Biochemist: This site on the Acidaminobacter UPF0102 protein SAMN03080599_00457 mixes a strand's polar backbone with hydrophobic and acidic side chains. A binder must compensate for the water it displaces.

The target is: MKRSNIIGAMGEEKAAAFLAADGHEILCRNFRVPGAEIDLITMKNKILYIIEVKASRTKDEDYELLERVDSRKIMRMKKAAGRYLSEHPVYYTEMRMSFLTIQGVGRPSPLIQFIDGSE

The starting 69-residue minibinder is: AELTAIRPTSYHVRARVLESEGKRVRFRARSSAEALTPVDIYLEFSDGSEVRVPIRIRRGIDITVDADQ

Computed backbone of the complex, before any changes:
């Protein structure tokens, strides 16, 4: 297993635990089909969350994982969500494209930033 | 108590923590939104407490906040 895969797996596990503690039901982890990838899909209060997760081992350098989210990225996430829903119909009242970053994964006191997409 | 999470309420907005000691947090926020927009940023601490930090921000304006509770 490559070192980057270990950091990514640790980050996704931490993200799932944070979201579960925050009242999210985890519907799917690592949804991967040709042309579509989603790290986490969750439900809370009938809101469907499509979540990208980024993790870094360091807490003291510029954190490029927080780079700009643009409309192209949002559109790719929406398309991937459509692929998921075609195979797993679920009721929801709102869909959010969300981003979760973890600084210092694997170190004491990691910092989570969760951008839940509410506006 | 230590900062454990930061939650911007807009997907346009992200924050980078510059200093954090106890409940004193200095962070810088950036936005990809074209229009100047009010945004709340919530800080969560290990003791379960939460602090709401309202800002107004747009693309091209970095905002540095000193929050001290």
């Amino acid at each position: 297993m490559k070192r980057s895969n270990i950091i990514g797996a640790m980050g996704e596990e931490k993200a799932a635990a944070f979201l579960a503690a925050d009242g999210h039901e985890i519907l799917c982890r690592n949804f991967r089909v040709p042309g579509a990838e989603i790290d986490l899909i969750t439900m809370k209060n009938k809101i469907l969350y499509i979540i990208e997760v980024k993790a870094s081992r360091t807490k003291d350098e510029d954190y490029e994982l927080l780079e700009r989210v643009d409309s192209r990225k949002i559109m790719r996430m929406k398309k991937a969500a459509g692929r998921y829903l075609s195979e797993h119909p679920v009721y929801y009242t709102e869909m959010r494209m969300s981003f979760l970053t973890i600084q210092g994964v694997g170190r004491p006191s990691p910092l989570i930033q969760f951008i839940d997409g509410s506006e | 108590a230590e900062l454990t999470a930061i939650r911007p309420t807009s997907y346009h907005v992200r924050a980078r923590v510059l200093e954090s000691e106890g409940k004193r947090v200095r962070f810088r926020a950036r936005s990809s939104a074209e229009a100047l927009t009010p945004v709340d940023i919530y800080l969560e601490f290990s003791d379960g407490s939460e602090v709401r930090v309202p800002i107004r921000i747009r693309r091209g304006i970095d905002i540095t906040v000193d929050a001290d509770q």

Structural biologist: The binder's first strand pairs with target Ile112 and Phe114. All structures and binding outcomes here are computational estimates, not measurements. Each mutant builds on the best so far, the working design, and only improvements are carried forward.

Biochemist: How do A15Q and R59W alter the interaction?

Structural biologist: The predicted interaction is greatly diminished, with no reliable placement of the binder. Its second-strand Ala15 had a backbone hydrogen bond to target Gln113, while loop Arg59 had no lasting contact. Glutamine may crowd the interface, but either substitution could be responsible.

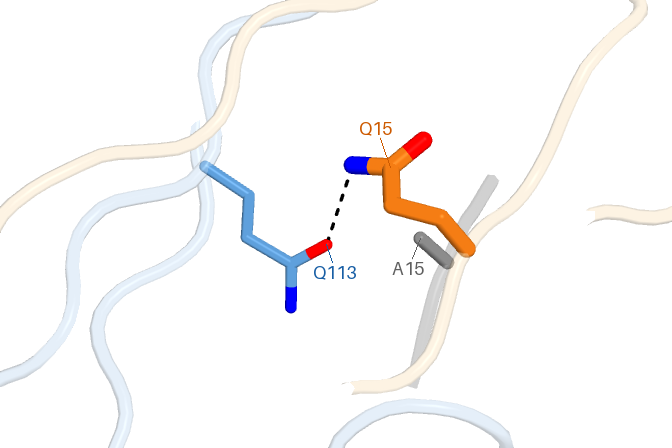
A15Q beside target Gln113, with the old side chain gray, the new orange and target residues blue. These views use one predicted model apiece and draw its polar contacts as dashes; the text follows the consensus of the predictions, so the two can differ.

Biochemist: With T4Y, A5Y and R14Y, would binding get stronger?

Structural biologist: No, it is predicted to weaken sharply. Binder Thr4 paired with target Ile112, Ala5 lay against target Phe18 and Ile112, and Arg14 against target Leu66. No convincing complex emerges, perhaps because the tyrosines cannot all fit.

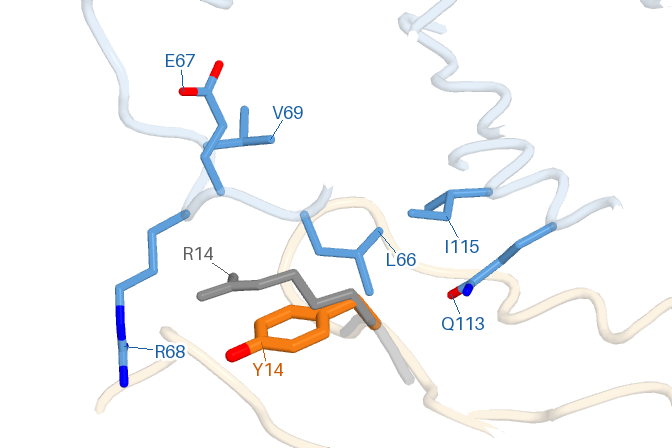
R14Y near target Leu66, Glu67, Gln113 and Ile115.

Biochemist: Is the R7K, P8I, T9S mutant a stronger binder?

Structural biologist: Yes, predicted stronger, and it becomes the working design. Lys7 preserves the contact with target Phe18 and salt bridge to Asp22. Ile8 still rests on target Gln113 and Ile115 and adds a backbone hydrogen bond to Phe114, plausibly through the amide hydrogen that proline lacks. That may outweigh the lost contacts of binder positions 9 and 11 with target Glu119 and Ile74.

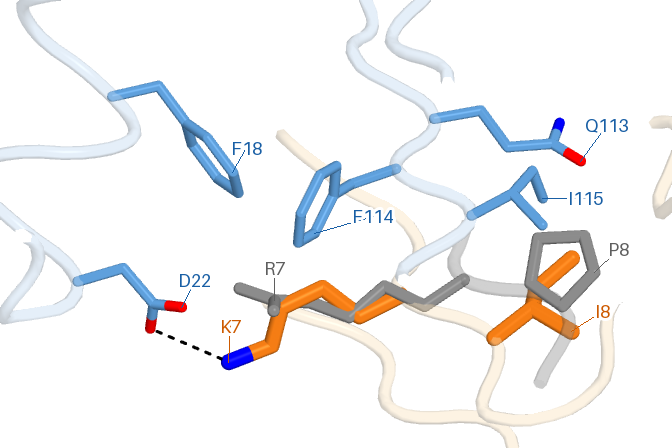
P8I and R7K with target Phe18, Asp22 and Gln113 through Ile115.

Biochemist: Do S10N and G60S improve on the working design?

Structural biologist: Yes, a predicted improvement, so both stay. Binder position 10 still only grazes the target, position 60 remains unengaged, and Tyr11 loses target Phe99. The contacts don't explain this gain.

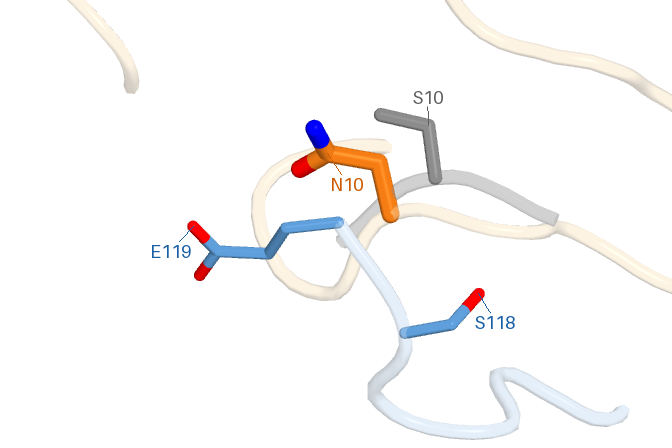
S10N near target Ser118 and Glu119.

Biochemist: What do A5Y and R28V do to the interaction?

Structural biologist: They greatly diminish it in the model. Tyr5 adds target Phe114 to alanine's contacts, but binder Lys7 loses target Phe18 and Asp22, suggesting that the ring displaces it. Val28 gives up only a glancing contact with target Tyr63.

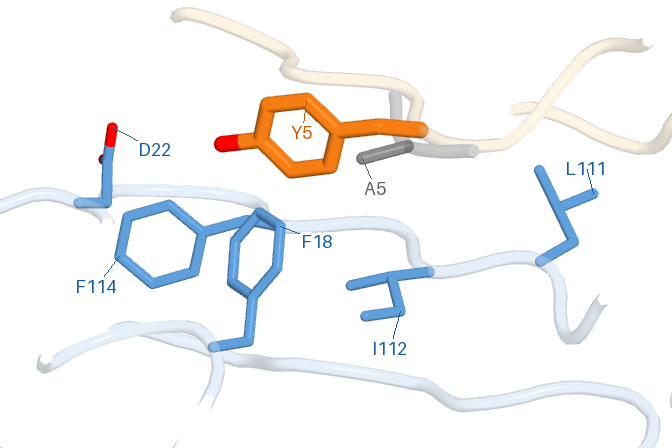
A5Y among target Phe18, Asp22, Ile112 and Phe114.

Biochemist: If the binder carried Y11L and A35R, would binding strengthen?

Structural biologist: Yes, it is expected to, and both are kept. In the loop after the binder's first strand, Leu11 trades tyrosine's contacts with target Glu119 for Phe99, retaining Gly117. Leucine probably suits that hydrophobic surface, though its effect isn't separated from that of Arg35, which has no stable partner.

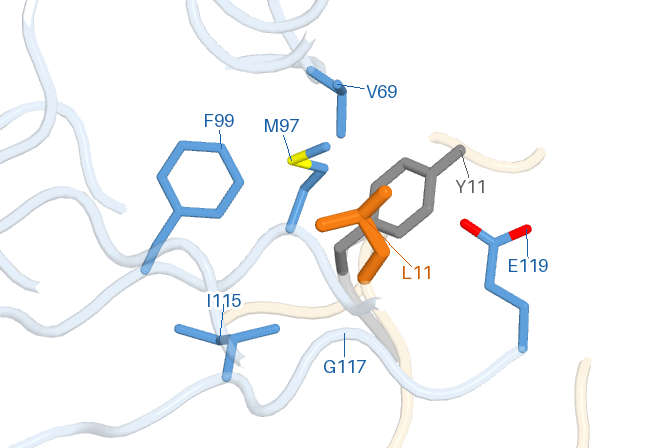
Y11L with target Phe99, Gly117 and Glu119.

Biochemist: Is the A5I, N10I mutant stronger?

Structural biologist: No, predicted far weaker. The binder shifts, position 5 leaves target Phe18 and Ile112, and neither isoleucine settles against the target. As with tyrosine, I infer little room beyond alanine's methyl group.

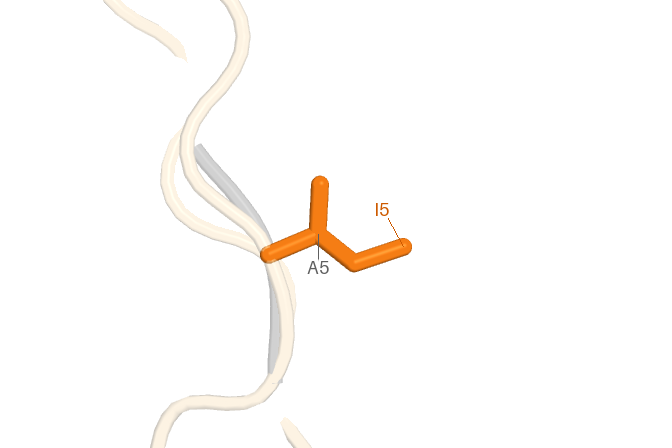
A5I, with the old binder overlaid on the new pose.

Biochemist: Are L3M, S9N and L11F an improvement?

Structural biologist: No, a predicted step backward. Met3 retains target Leu111, Asn9 loses serine's backbone hydrogen bond to target Ser118, and Phe11 additionally reaches target Val69, Ile74 and Met97. Touching more hydrophobic residues need not mean fitting better.

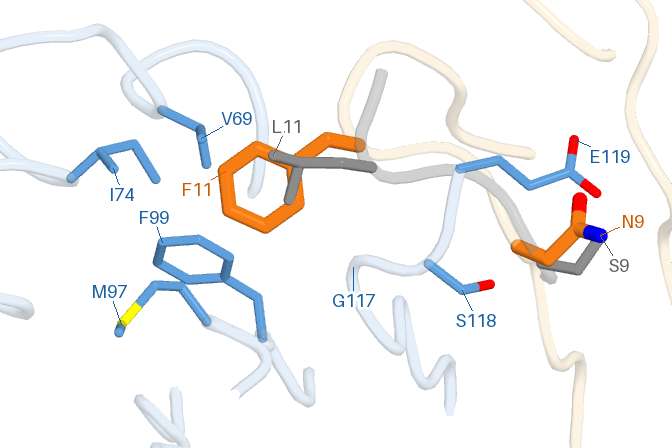
L11F and S9N with target Val69, Ile74, Met97 and Ser118.

Biochemist: How do L3A and I6M change the interaction?

Structural biologist: It is greatly diminished, by prediction. Ala3 hardly reaches target Leu111, which leucine covered. Met6 now touches that residue and keeps the strand pairing, and polar contacts appear elsewhere, but these apparently cannot replace leucine's packing.

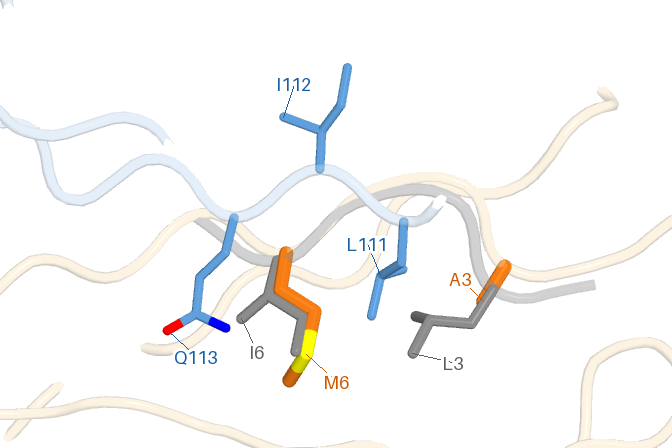
I6M and L3A beside target Leu111, Ile112 and Gln113.

Biochemist: Would E2P and K7E strengthen binding?

Structural biologist: No, modelled binding weakens greatly, and the binder sits differently. Pro2 loses a faint contact with target Ser109, while Glu7 loses target Phe18 and Asp22. Repulsion between glutamate and that aspartate is a likely contributor.

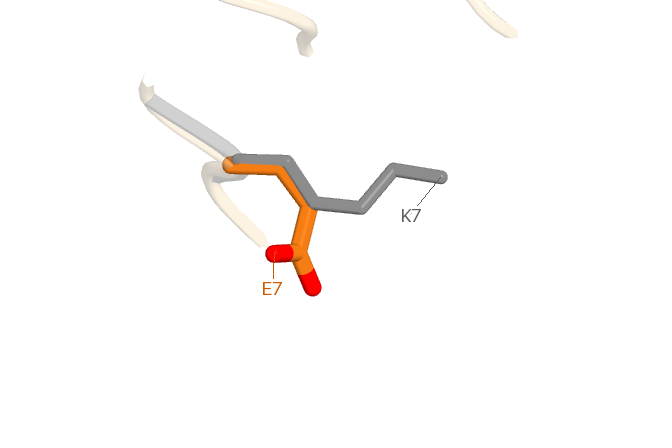
K7E, with the old binder overlaid on the new pose.

Biochemist: Does the R30L, E34P mutant bind more strongly?

Structural biologist: Yes, by prediction, and it becomes the working design. Neither new residue holds the target, and Arg30's contact with target Leu66 disappears. Binder Arg14 gains a hydrogen bond to target Glu67's backbone, while Ser9 loses one to target Ser118. Proline might stiffen its loop, but the contacts offer no clear explanation.

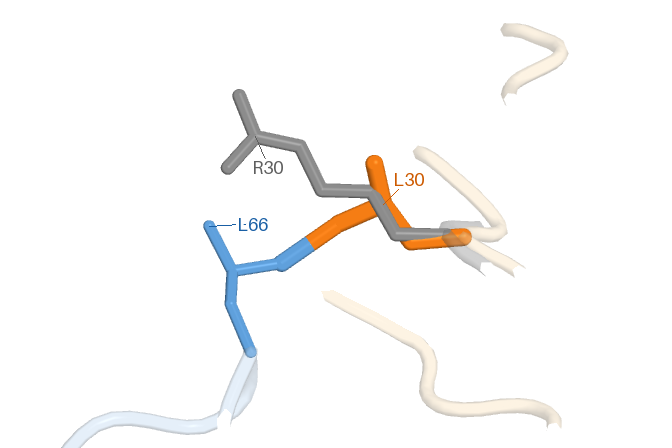
R30L near target Leu66.

Biochemist: Is L11W with L30F an improvement?

Structural biologist: No, a large predicted step backward. Trp11 gains target Ile74, Met97 and a hydrogen bond to Gly117, but loses Phe99 and the backbone pairing with Ser118. Binder Phe30 stays unengaged, and Arg14's new bond goes. The indole may be too bulky to sit as leucine does.

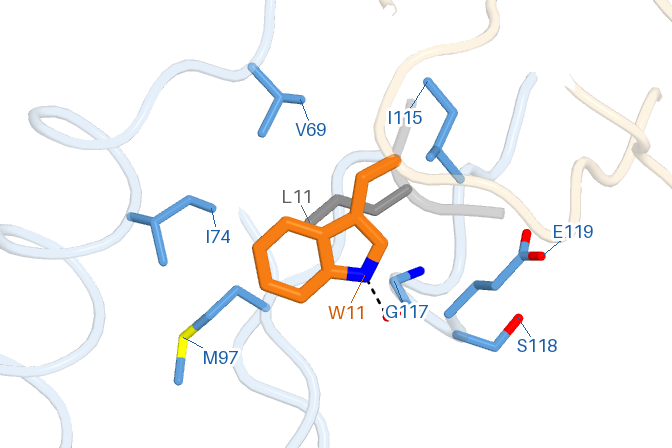
L11W among target Ile74, Met97, Gly117 and Ser118.

Biochemist: How do I8T and R16V affect the interaction?

Structural biologist: The computed interaction is diminished. Thr8 keeps its backbone bonds and target Ile115 but loses Gln113, while Val16 merely brushes target Leu66. Smaller, more polar threonine probably covers the strand less well.

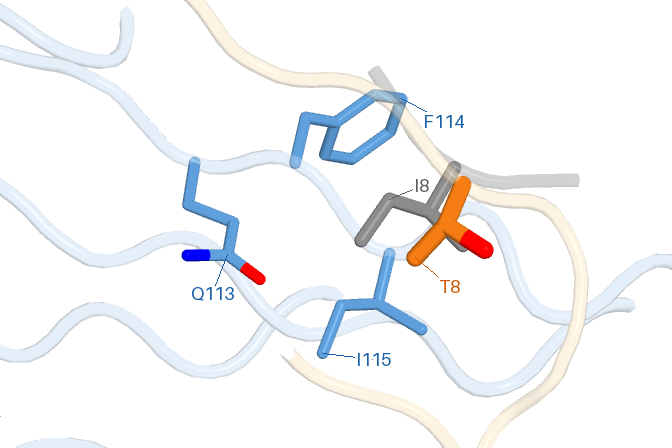
I8T beside target Gln113, Phe114 and Ile115.

Biochemist: Would binding get stronger with I8S and N10S?

Structural biologist: No, it is expected to weaken. Ser8 keeps its backbone bonds but loses packing against target Gln113 and Ile115, and Ser10 remains peripheral. This again suggests that isoleucine's side chain matters beyond strand pairing.

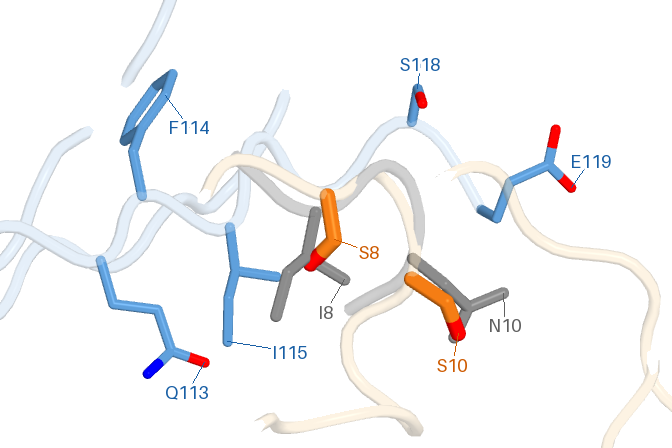
I8S and N10S with target Gln113, Ile115 and Glu119.

Biochemist: Is the N10R, L11F mutant a stronger binder?

Structural biologist: No, predicted weaker. Arg10 skims the target as asparagine did. Phe11 reaches target Ile74 and Met97 at the expense of Phe99 and the Ser118 backbone bond, echoing tryptophan.

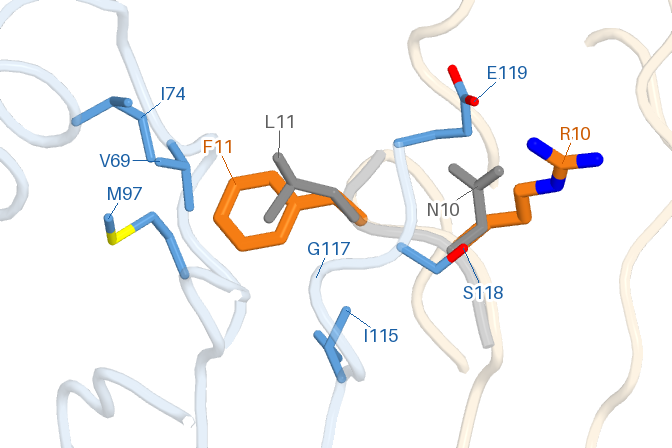
L11F and N10R with target Ile74, Met97 and Ser118.

Biochemist: Do E2L and K7E improve on the working design?

Structural biologist: No, they are a major predicted setback, with no trustworthy bound arrangement. The substitutions remove Glu2, which hydrogen-bonded to target Ser109, and again reverse the charge facing target Asp22, the likelier cause.

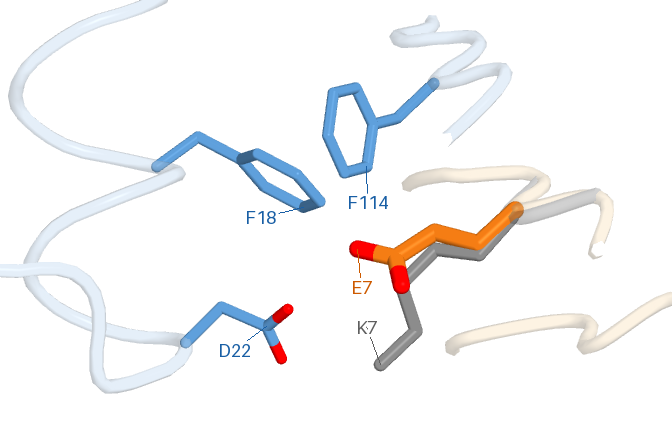
K7E overlaid on the earlier pose, near target Phe18, Asp22 and Phe114.

Biochemist: How do E2Y and R16I alter the interaction?

Structural biologist: They leave it about the same in the model, so neither is kept. Tyr2 leans on target Ser109 instead of hydrogen-bonding to it, perhaps an even trade, and binder position 16 has no persistent contact either way.

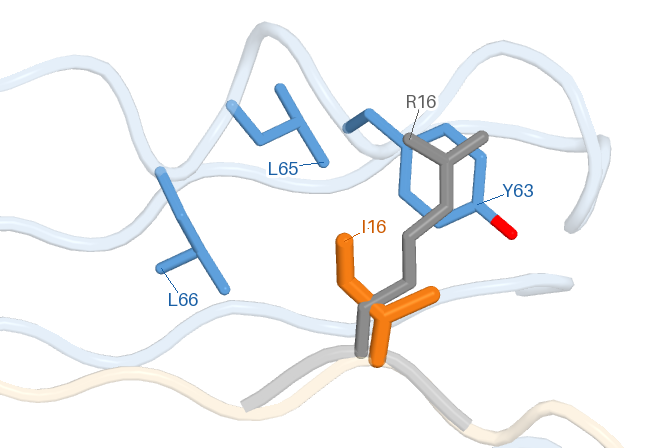
R16I near target Tyr63, Leu65 and Leu66.

Biochemist: Which design comes out best?

Structural biologist: The one carrying R7K, P8I, T9S, S10N, Y11L, R30L, E34P, A35R and G60S. It has a confidently modelled interface and is predicted to bind far better than the start.

Its sequence is: AELTAIKISNLHVRARVLESEGKRVRFRALSSAPRLTPVDIYLEFSDGSEVRVPIRIRRSIDITVDADQ

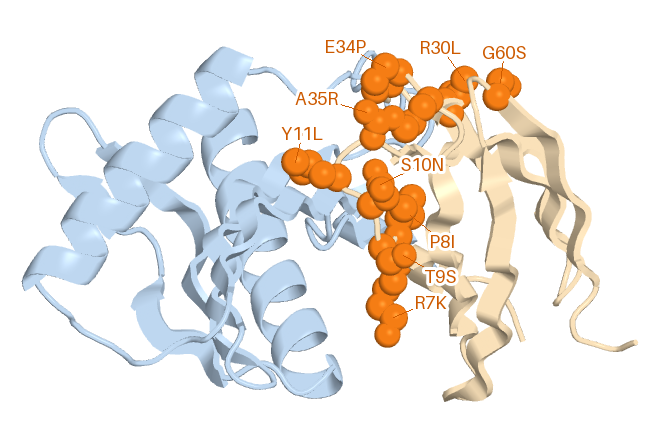
The final complex, with the target pale blue, the binder pale orange and changed side chains as orange spheres.

Biochemist: So what does this target want?

Structural biologist: The predictions favor a binder strand paired with target Ile112, Phe114 and Asp116, with closely fitted side chains. That means Leu3 against target Leu111, a small Ala5 against target Phe18 and Ile112, a positive Lys7 facing target Asp22, and a hydrophobic Ile8 over target Gln113 and Ile115. In the following loop, they favor aliphatic Leu11 against target Val69 and Phe99.

Because the substitutions came in groups, these individual preferences are inferences. On the binder, the predictions argue against shrinking position 3, enlarging 5, putting an acid at 7, making 8 small and polar, or placing an aromatic ring at 11.